Nanobody variants against 5-hydroxyisourate hydrolase

A phenylalanine sits among the strands that form this site on 5-hydroxyisourate hydrolase, with small nonpolar residues and charged side chains around it. Every structure and binding outcome here is computed, with no measurement behind it.

Target sequence: MGLSTHVLDTMHGGPAAGMEVALFTTEGDAATLVRRFTLNADGRSDGPLYDNSTLKTGTYRLVFDVAGYFKARGVALPEPNFLNKVSLDFGVAHADQHYHVPLLVSPWSYSTYRGS

Starting nanobody: EVQLLESGGGLVQPGGSLRLSCAASGFTFSDYGMSWVRQAPGKGPEWVSGIEGSDGTRYYARSVEGRFTISRDNSKNTLYLQMNSLRAEDTAVYYCAKDHYGPYDDSAEKFDHRGQGTLVTVSS

Folding the sequences together gives this model.
């Protein structure tokens, strides 16, 4: 099974096409980049998030460039931005399950959950 | 004025080690994340590693994880990259960069400043 994400722009009511995202594996106070990607027109990645096949048990971090996305959409953000980059640290306990880690985001709030 | 000066490059055989240093001035070093970016001949820049200013969290590209270690000494305004188990594909000019958007951005236009670089050549 694999790992997926989906970003909904709750300010505009649609997918966050063009947002930059990075996935890391984490260990202690170090993080190792797995991949960077730009969200497609559906607010998703074009391929698998973990590029060496099978998802492994362990800890991960997704980092979403929220401020960059809203600025590119022409949204006037205060200085400094309330949200800049949003990081989601999560664990994979069962490598044989699919983990969907979505983001619902506006310039002022975000949420995530383990989806399907 | 921000100034970054890289040093420690040289010619090394595969499997060898080098330690790069970056002397920083003109800004409050501890307030900023720092990165190493490399550029092989005929290639675009490639982010290698980064380190946070605040909590010291270290970030690595997959191609160097386990072989390279980034560190900083805020009392000396100096950034380091310890490179072990060097390979021919690590041959590049290595640049120290002051991060604007975080220690894992690989775009040159996203860095505030970078130095002139230090050449690392890995060859038998």
């Amino acid at each position: 099974m694999g790992l997926s994400t989906h970003v909904l722009d709750t300010m505009h009511g649609g997918p966050a096409a063009g947002m930059e995202v990075a996935l890391f594996t984490t260990e202690g106070d170090a993080a190792t980049l797995v991949r960077r990607f730009t969200l497609n027109a559906d607010g998703r990645s074009d391929g698998p998030l973990y590029d060496n096949s099978t998802l492994k048990t362990g800890t991960y971090r997704l980092v979403f460039d929220v401020a960059g996305y809203f600025k590119a959409r022409g949204v006037a953000l205060p200085e400094p931005n309330f949200l800049n980059k949003v990081s989601l640290d999560f664990g994979v306990a069962h490598a044989d399950q699919h983990y969907h880690v979505p983001l619902l985001v506006s310039p002022w709030s975000y949420s995530t959950y383990r989806g399907s | 004025e921000v100034q970054l000066l890289e040093s420690g490059g040289g010619l090394v055989q595969p499997g060898g080690s080098l330690r790069l240093s970056c002397a920083a001035s003109g800004f409050t070093f501890s307030d900023y994340g720092m990165s190493w970016v490399r550029q092989a001949p005929g290639k675009g820049p490639e982010w290698v590693s980064g380190i946070e200013g605040s909590d010291g969290t270290r970030y690595y590209a997959r191609s160097v994880e386990g072989r390279f270690t980034i560190s900083r000494d805020n009392s000396k305004n100096t950034l380091y990259l310890q490179m072990n188990s060097l390979r021919a594909e690590d041959t590049a000019v290595y640049y120290c960069a002051k991060d604007h958007y975080g220690p894992y951005d690989d775009s040159a236009e996203k860095f505030d400043h970078r130095g002139q670089g230090t050449l690392v050549t890995v060859s038998s």

Numbering runs sequentially along each chain and follows no antibody scheme. At the start, binder Arg58 and Tyr60 form backbone hydrogen bonds with target Asp29, Ala31 and Leu33, while binder Tyr59 and Tyr104 lie against that phenylalanine, Phe24. Each step mutates the working design, the best variant so far, and is compared with it.

When R58K+Y104H is introduced, predicted binding declines sharply. Arg58 in CDR2 makes a salt bridge with target Asp29, and Tyr104 in CDR3 covers target Phe24, Val63 and Lys85. Lysine keeps the charge with a different geometry, and histidine offers a smaller, more polar ring. The variant cannot be placed reliably, and either mutation could be responsible.

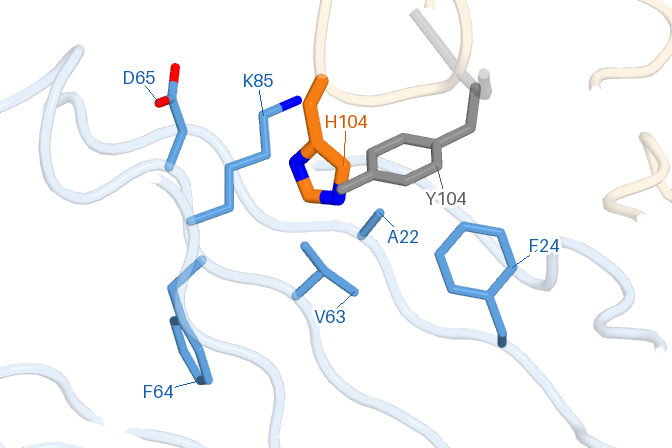
Y104H is overlaid on the earlier pose, with the old side chain gray, the new one orange and target residues, including Phe24, Val63 and Lys85, blue. The close-ups each come from a single predicted structure, whose polar contacts are dashed; a bond that most other predictions lack is treated as absent in the text.

Should Y59F+Y101K be made, recognition is expected to deteriorate greatly. Phenylalanine lacks the hydroxyl with which Tyr59 in CDR2 can hydrogen-bond to target Arg61. In CDR3, Tyr101 has a backbone hydrogen bond with target Lys85, so lysine may bring like charges together. With no dependable pose, both explanations remain inferences.

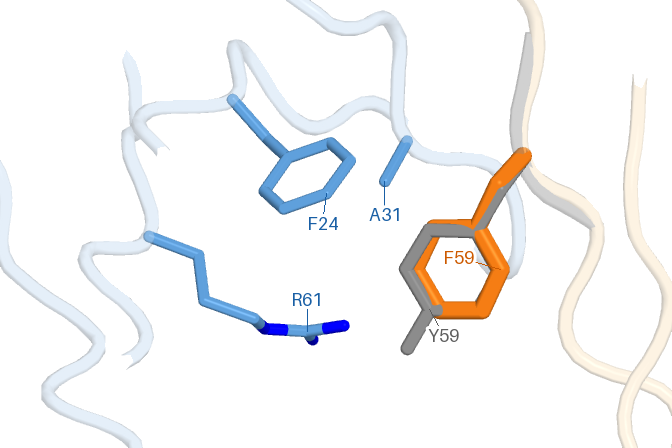
Y59F is overlaid on the earlier pose beside target Phe24, Ala31 and Arg61.

The next step is Y59W, and predicted affinity worsens greatly. Binder Tyr59 fits against target Phe24 and Ala31 while bonding to Arg61. Tryptophan is bulkier and has no hydroxyl, so it probably cannot do both jobs, although no trustworthy complex is available to show this.

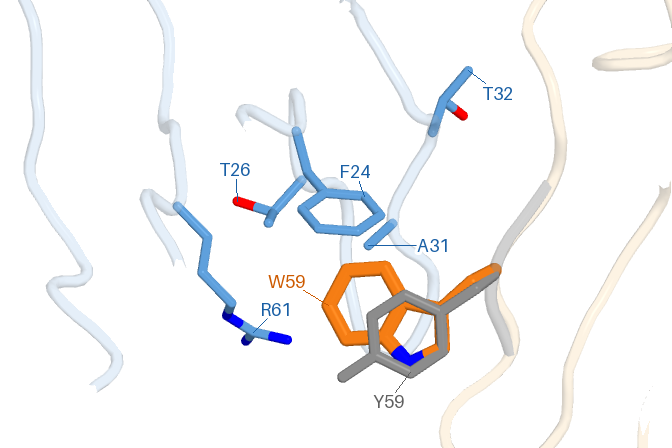
Y59W is overlaid on the earlier pose near target Phe24, Ala31 and Arg61.

Modelled affinity after D105S stands far above that of the working design. Asp105 in CDR3 only grazes target Lys85, and serine makes no lasting contact. Elsewhere, binder Tyr101 now rests on target Lys85, while binder Asp106 loses its salt bridge to target Arg36. The benefit appears indirect, perhaps because the loop settles differently without the charge. D105S is carried forward.

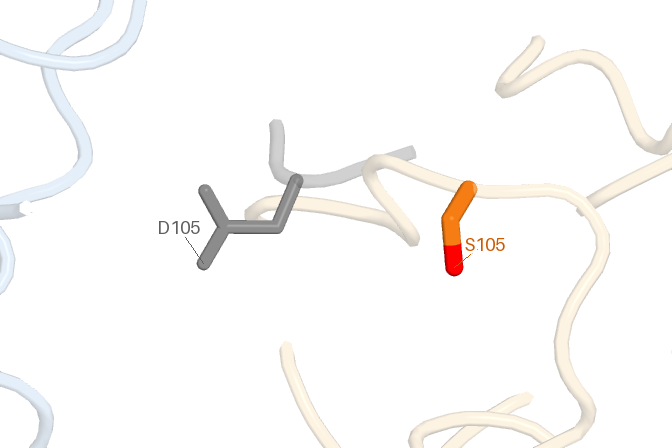
D105S is shown with the old binder overlaid on the new pose and no target residue close enough to draw.

When Y101N enters the working design, predicted binding declines. Binder Tyr101 by now lies against target Val63 and Lys85, whereas asparagine reaches only Lys85. The salt bridge from binder Asp106 to target Arg36 returns but apparently cannot make up for the lost nonpolar contact. Tyrosine stays.

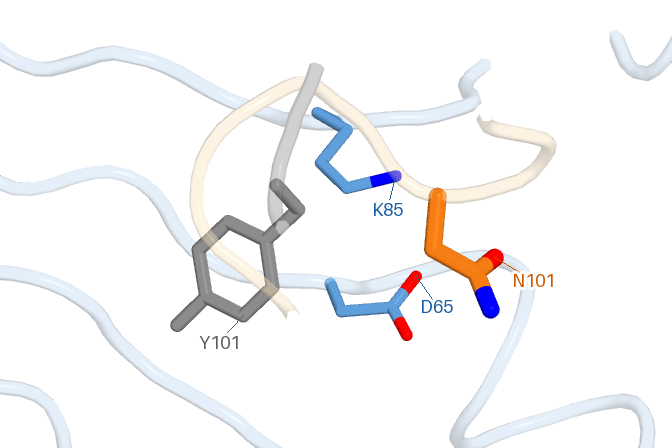
Y101N is shown near target Asp65 and Lys85, with the old binder overlaid on the new pose.

Should Y101F+P103F+Y104G be made, recognition is expected to improve. Where binder Pro103 only brushes target Arg36, Phe103 spreads across target Glu20, Val21, Ala22, Arg36, Val63, Asp65 and Lys85. Binder Phe101 keeps target Val63 and Lys85, adding Phe24 and a backbone hydrogen bond with Arg36. Binder position 104 trades packing against target Arg36 for a backbone hydrogen bond with Glu20. Broader ring coverage of the strands plausibly explains the gain, though this step isolates no single mutation. All three are kept.

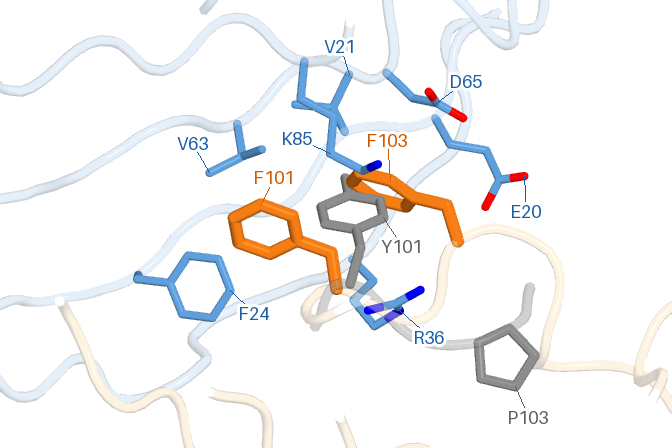
P103F+Y101F is shown among target residues including Glu20, Phe24, Val63 and Lys85, with the old binder overlaid on the new pose.

The next step is F101Y+G104A, and computed affinity improves. Binder Tyr101 makes the same contacts as phenylalanine, while Ala104 gives up the bond to target Glu20. Also lost are the salt bridge from binder Asp99 to target Lys85, and both the Gly102 hydrogen bond and the Phe103 packing that link the binder to target Arg36. The contacts do not explain the gain, though alanine may make the loop less floppy. Both mutations are carried forward.

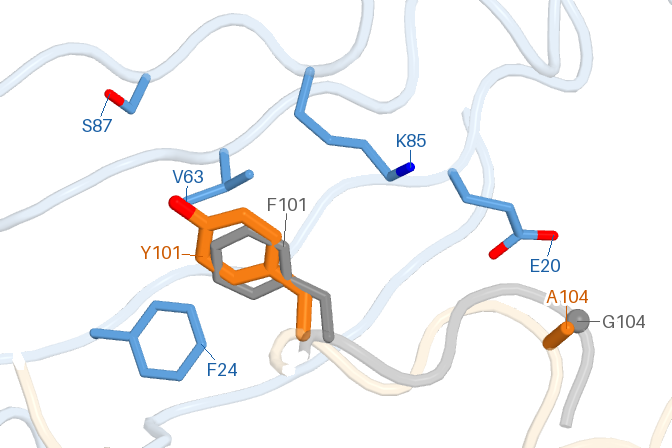
F101Y+G104A is shown with target Glu20, Phe24, Val63 and Lys85.

Predicted affinity after F103P stands far below that of the working design. Proline holds none of the ring's contacts with target Glu20, Val21, Ala22, Val63, Asp65 and Lys85. Binder Tyr101 also loses target Phe24 and Arg36, and binder Arg58 loses its salt bridge to target Asp29. This single reversal suggests that the ring steadies the wider interface, and Phe103 stays.

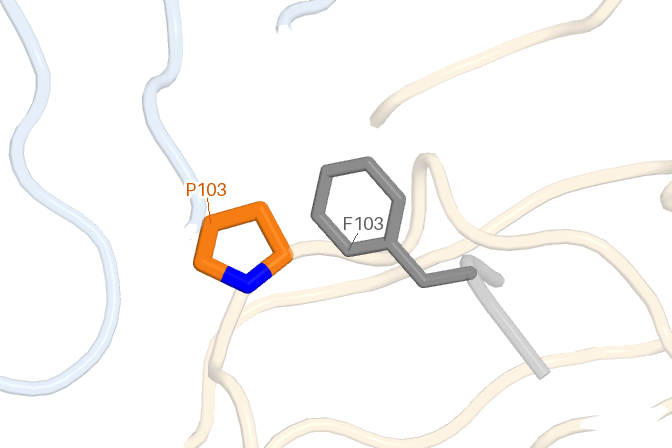
F103P is shown with the old binder overlaid on the new pose and no target residue within drawing range.

When G56D+T57I+Y101E is introduced, modelled binding declines steeply. In CDR2, position 56 skims target Asp29 before and after, but now carries a like charge. Isoleucine forfeits the packing of binder Thr57 against target Ala30 and Ala31, along with its hydrogen bond to Arg61. Binder Glu101 retains only target Lys85, and binder Phe103 slips off target Glu20 and Asp65. Both loops lose contacts, so the cost cannot be assigned to one mutation.

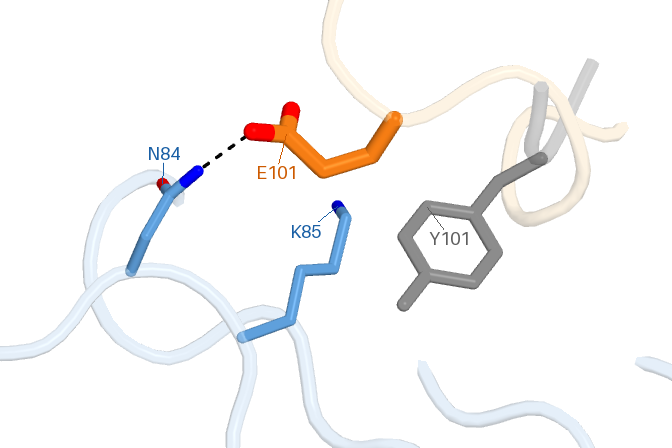
Y101E is shown near target Asn84 and Lys85, with the old binder overlaid on the new pose.

Should G102A be made, recognition is expected to deteriorate. Gly102, between the two CDR3 rings, has only glancing contact with target Arg36. Alanine gains a backbone hydrogen bond to that arginine as binder Tyr101 loses its own, and binder Asp99 regains its salt bridge to target Lys85. Glycine may allow a backbone shape that suits the neighbouring rings better.

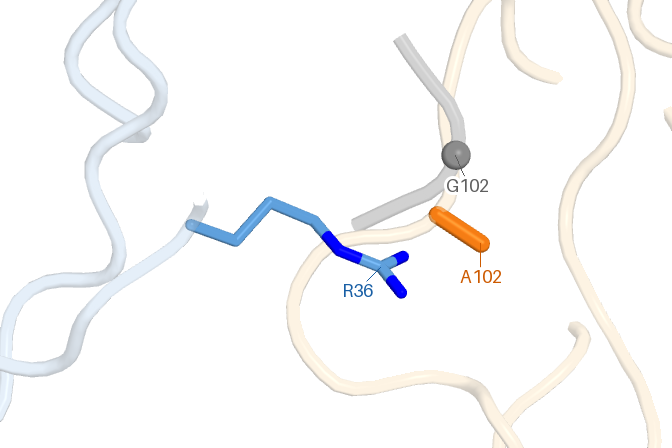
G102A is shown beside target Arg36.

The next step is T57Y+Y101K+F103Y, and predicted affinity worsens greatly. No reliable pose emerges. In the working design, binder Thr57 sits close against target Ala30 and Ala31, where a ring may not fit. Lysine at 101 would put positive charge near target Lys85, and tyrosine at 103 adds a hydroxyl to an already well-surrounded ring. Any of these could contribute.

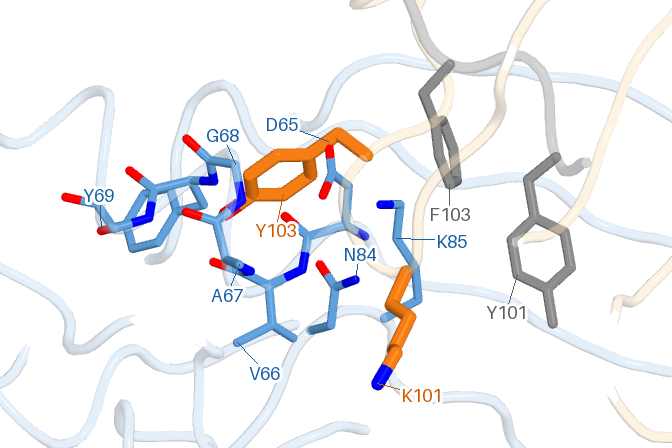
F103Y+Y101K is overlaid on the earlier pose near target residues including Asp65, Asn84 and Lys85.

Computed affinity after T57S+Y59N+Y101R stands far below that of the working design. The mutations shrink two binder residues that hydrogen-bond to target Arg61 and remove both rings lying on target Phe24. The variant's position is uncertain, but lost nonpolar coverage is a plausible cause.

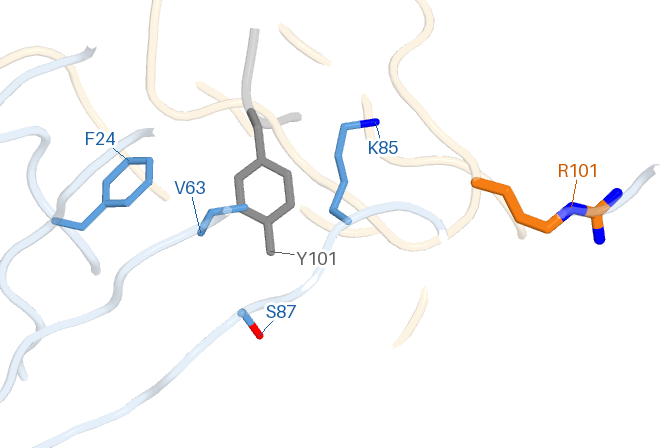
Y101R is overlaid on the earlier pose near target Phe24, Val63 and Lys85.

When E52D+D99L+D106R is introduced, predicted binding falls sharply and no convincing complex forms. Glu52 in CDR2 hardly reaches target Arg61, and Asp99 and Asp106 in CDR3 have no persistent partner on the target. Direct contacts therefore do not explain the result, which may reflect altered loop shape or charge.

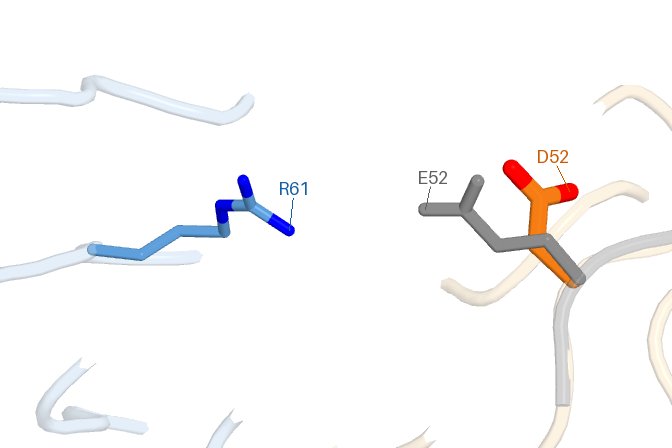
E52D is overlaid on the earlier pose beside target Arg61.

Should R58N+D99Y+F103K be made, recognition is expected to deteriorate greatly. Asparagine cannot replace the salt bridge from binder Arg58 to target Asp29, and lysine puts a charge where binder Phe103 covers target Val21, Ala22 and Val63. Tyrosine adds bulk at binder position 99, which has no stable target contact. No pose is firm enough to show the new contacts.

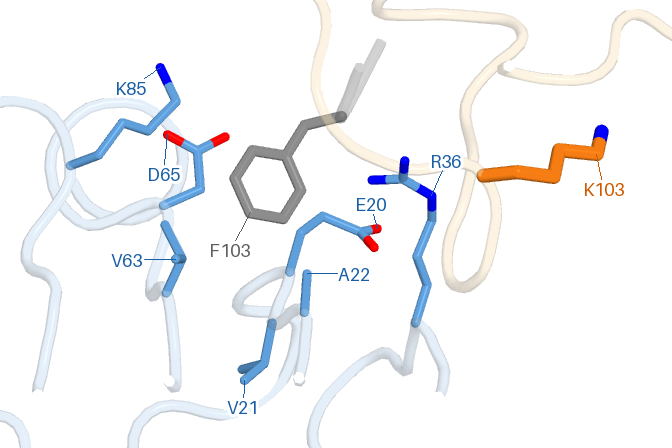
F103K is overlaid on the earlier pose among target residues including Glu20, Ala22, Val63 and Lys85.

The next step is G102L, and modelled affinity worsens greatly. Unlike glycine, leucine reaches target Ala22 and Phe24 and forms a backbone hydrogen bond with Arg36. However, binder Tyr101 loses target Phe24, and binder Thr57 loses target Ala30 and its bond to Arg61. The new side chain seems to displace contacts worth more than its own.

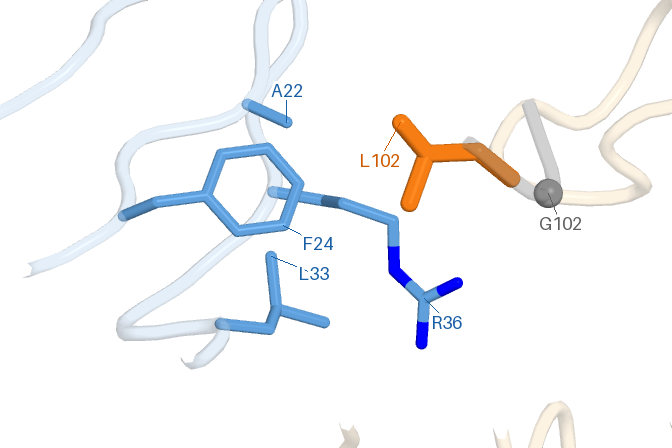
G102L is shown with target Ala22, Phe24, Leu33 and Arg36.

Predicted affinity after Y59E+Y101V stands far below that of the working design. Glutamate could in principle pair with target Arg61, and valine is nonpolar, but neither offers the flat surface that the two binder tyrosines present to target Phe24. This reading is tentative, since the variant has no well-defined placement.

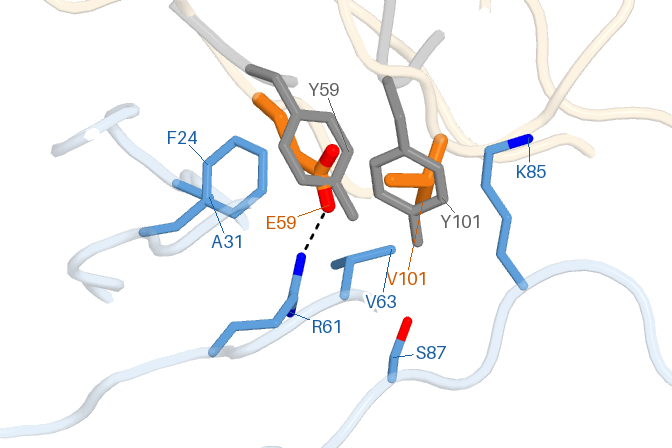
Y101V+Y59E is shown with target Phe24, Ala31, Arg61, Val63 and Lys85.

The best design overall is the one reached with F101Y+G104A. It differs from the start by P103F+Y104A+D105S, is predicted to bind far better, and has a confidently modelled interface.

Final nanobody: EVQLLESGGGLVQPGGSLRLSCAASGFTFSDYGMSWVRQAPGKGPEWVSGIEGSDGTRYYARSVEGRFTISRDNSKNTLYLQMNSLRAEDTAVYYCAKDHYGFASDSAEKFDHRGQGTLVTVSS

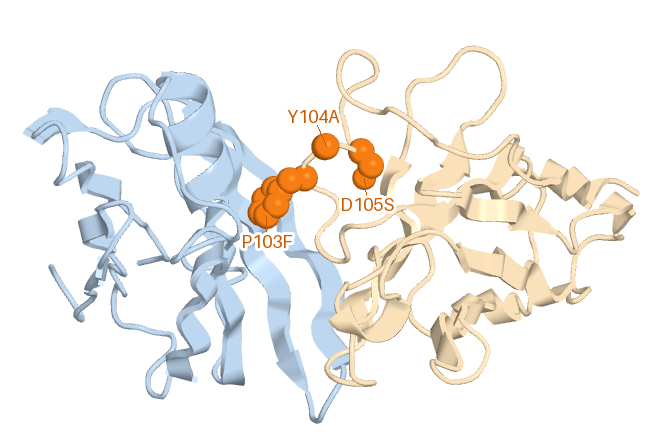
The final complex shows the target in pale blue and the binder in pale orange, with side chains that differ from the start as orange spheres.

The predictions favor two CDR3 rings lying across the target's strands: Tyr101 on target Phe24, Val63 and Lys85, and Phe103 on the adjoining patch around target Val21, Ala22 and Val63. Phenylalanine makes the same contacts at 101. Glycine is preferred between the rings, followed after Phe103 by small, uncharged residues at 104 and 105.

Around CDR2, the favored binder keeps the hydroxyl-bearing Thr57 and Tyr59 for target Arg61, and Arg58 for target Asp29. The backbones of binder Arg58 and Tyr60 pair with the target stretch from Asp29 to Leu33, flanked by framework Trp47 and Glu65, which no step tests.

Single mutations argue against tryptophan at binder position 59, asparagine at 101, alanine or leucine at 102, and proline at 103. Charged replacements for the rings at 59, 101 and 103 also fare poorly in the predictions, though they appear only in combinations. Keeping those rings seated is favored over adding a salt bridge or extra packing that disturbs them.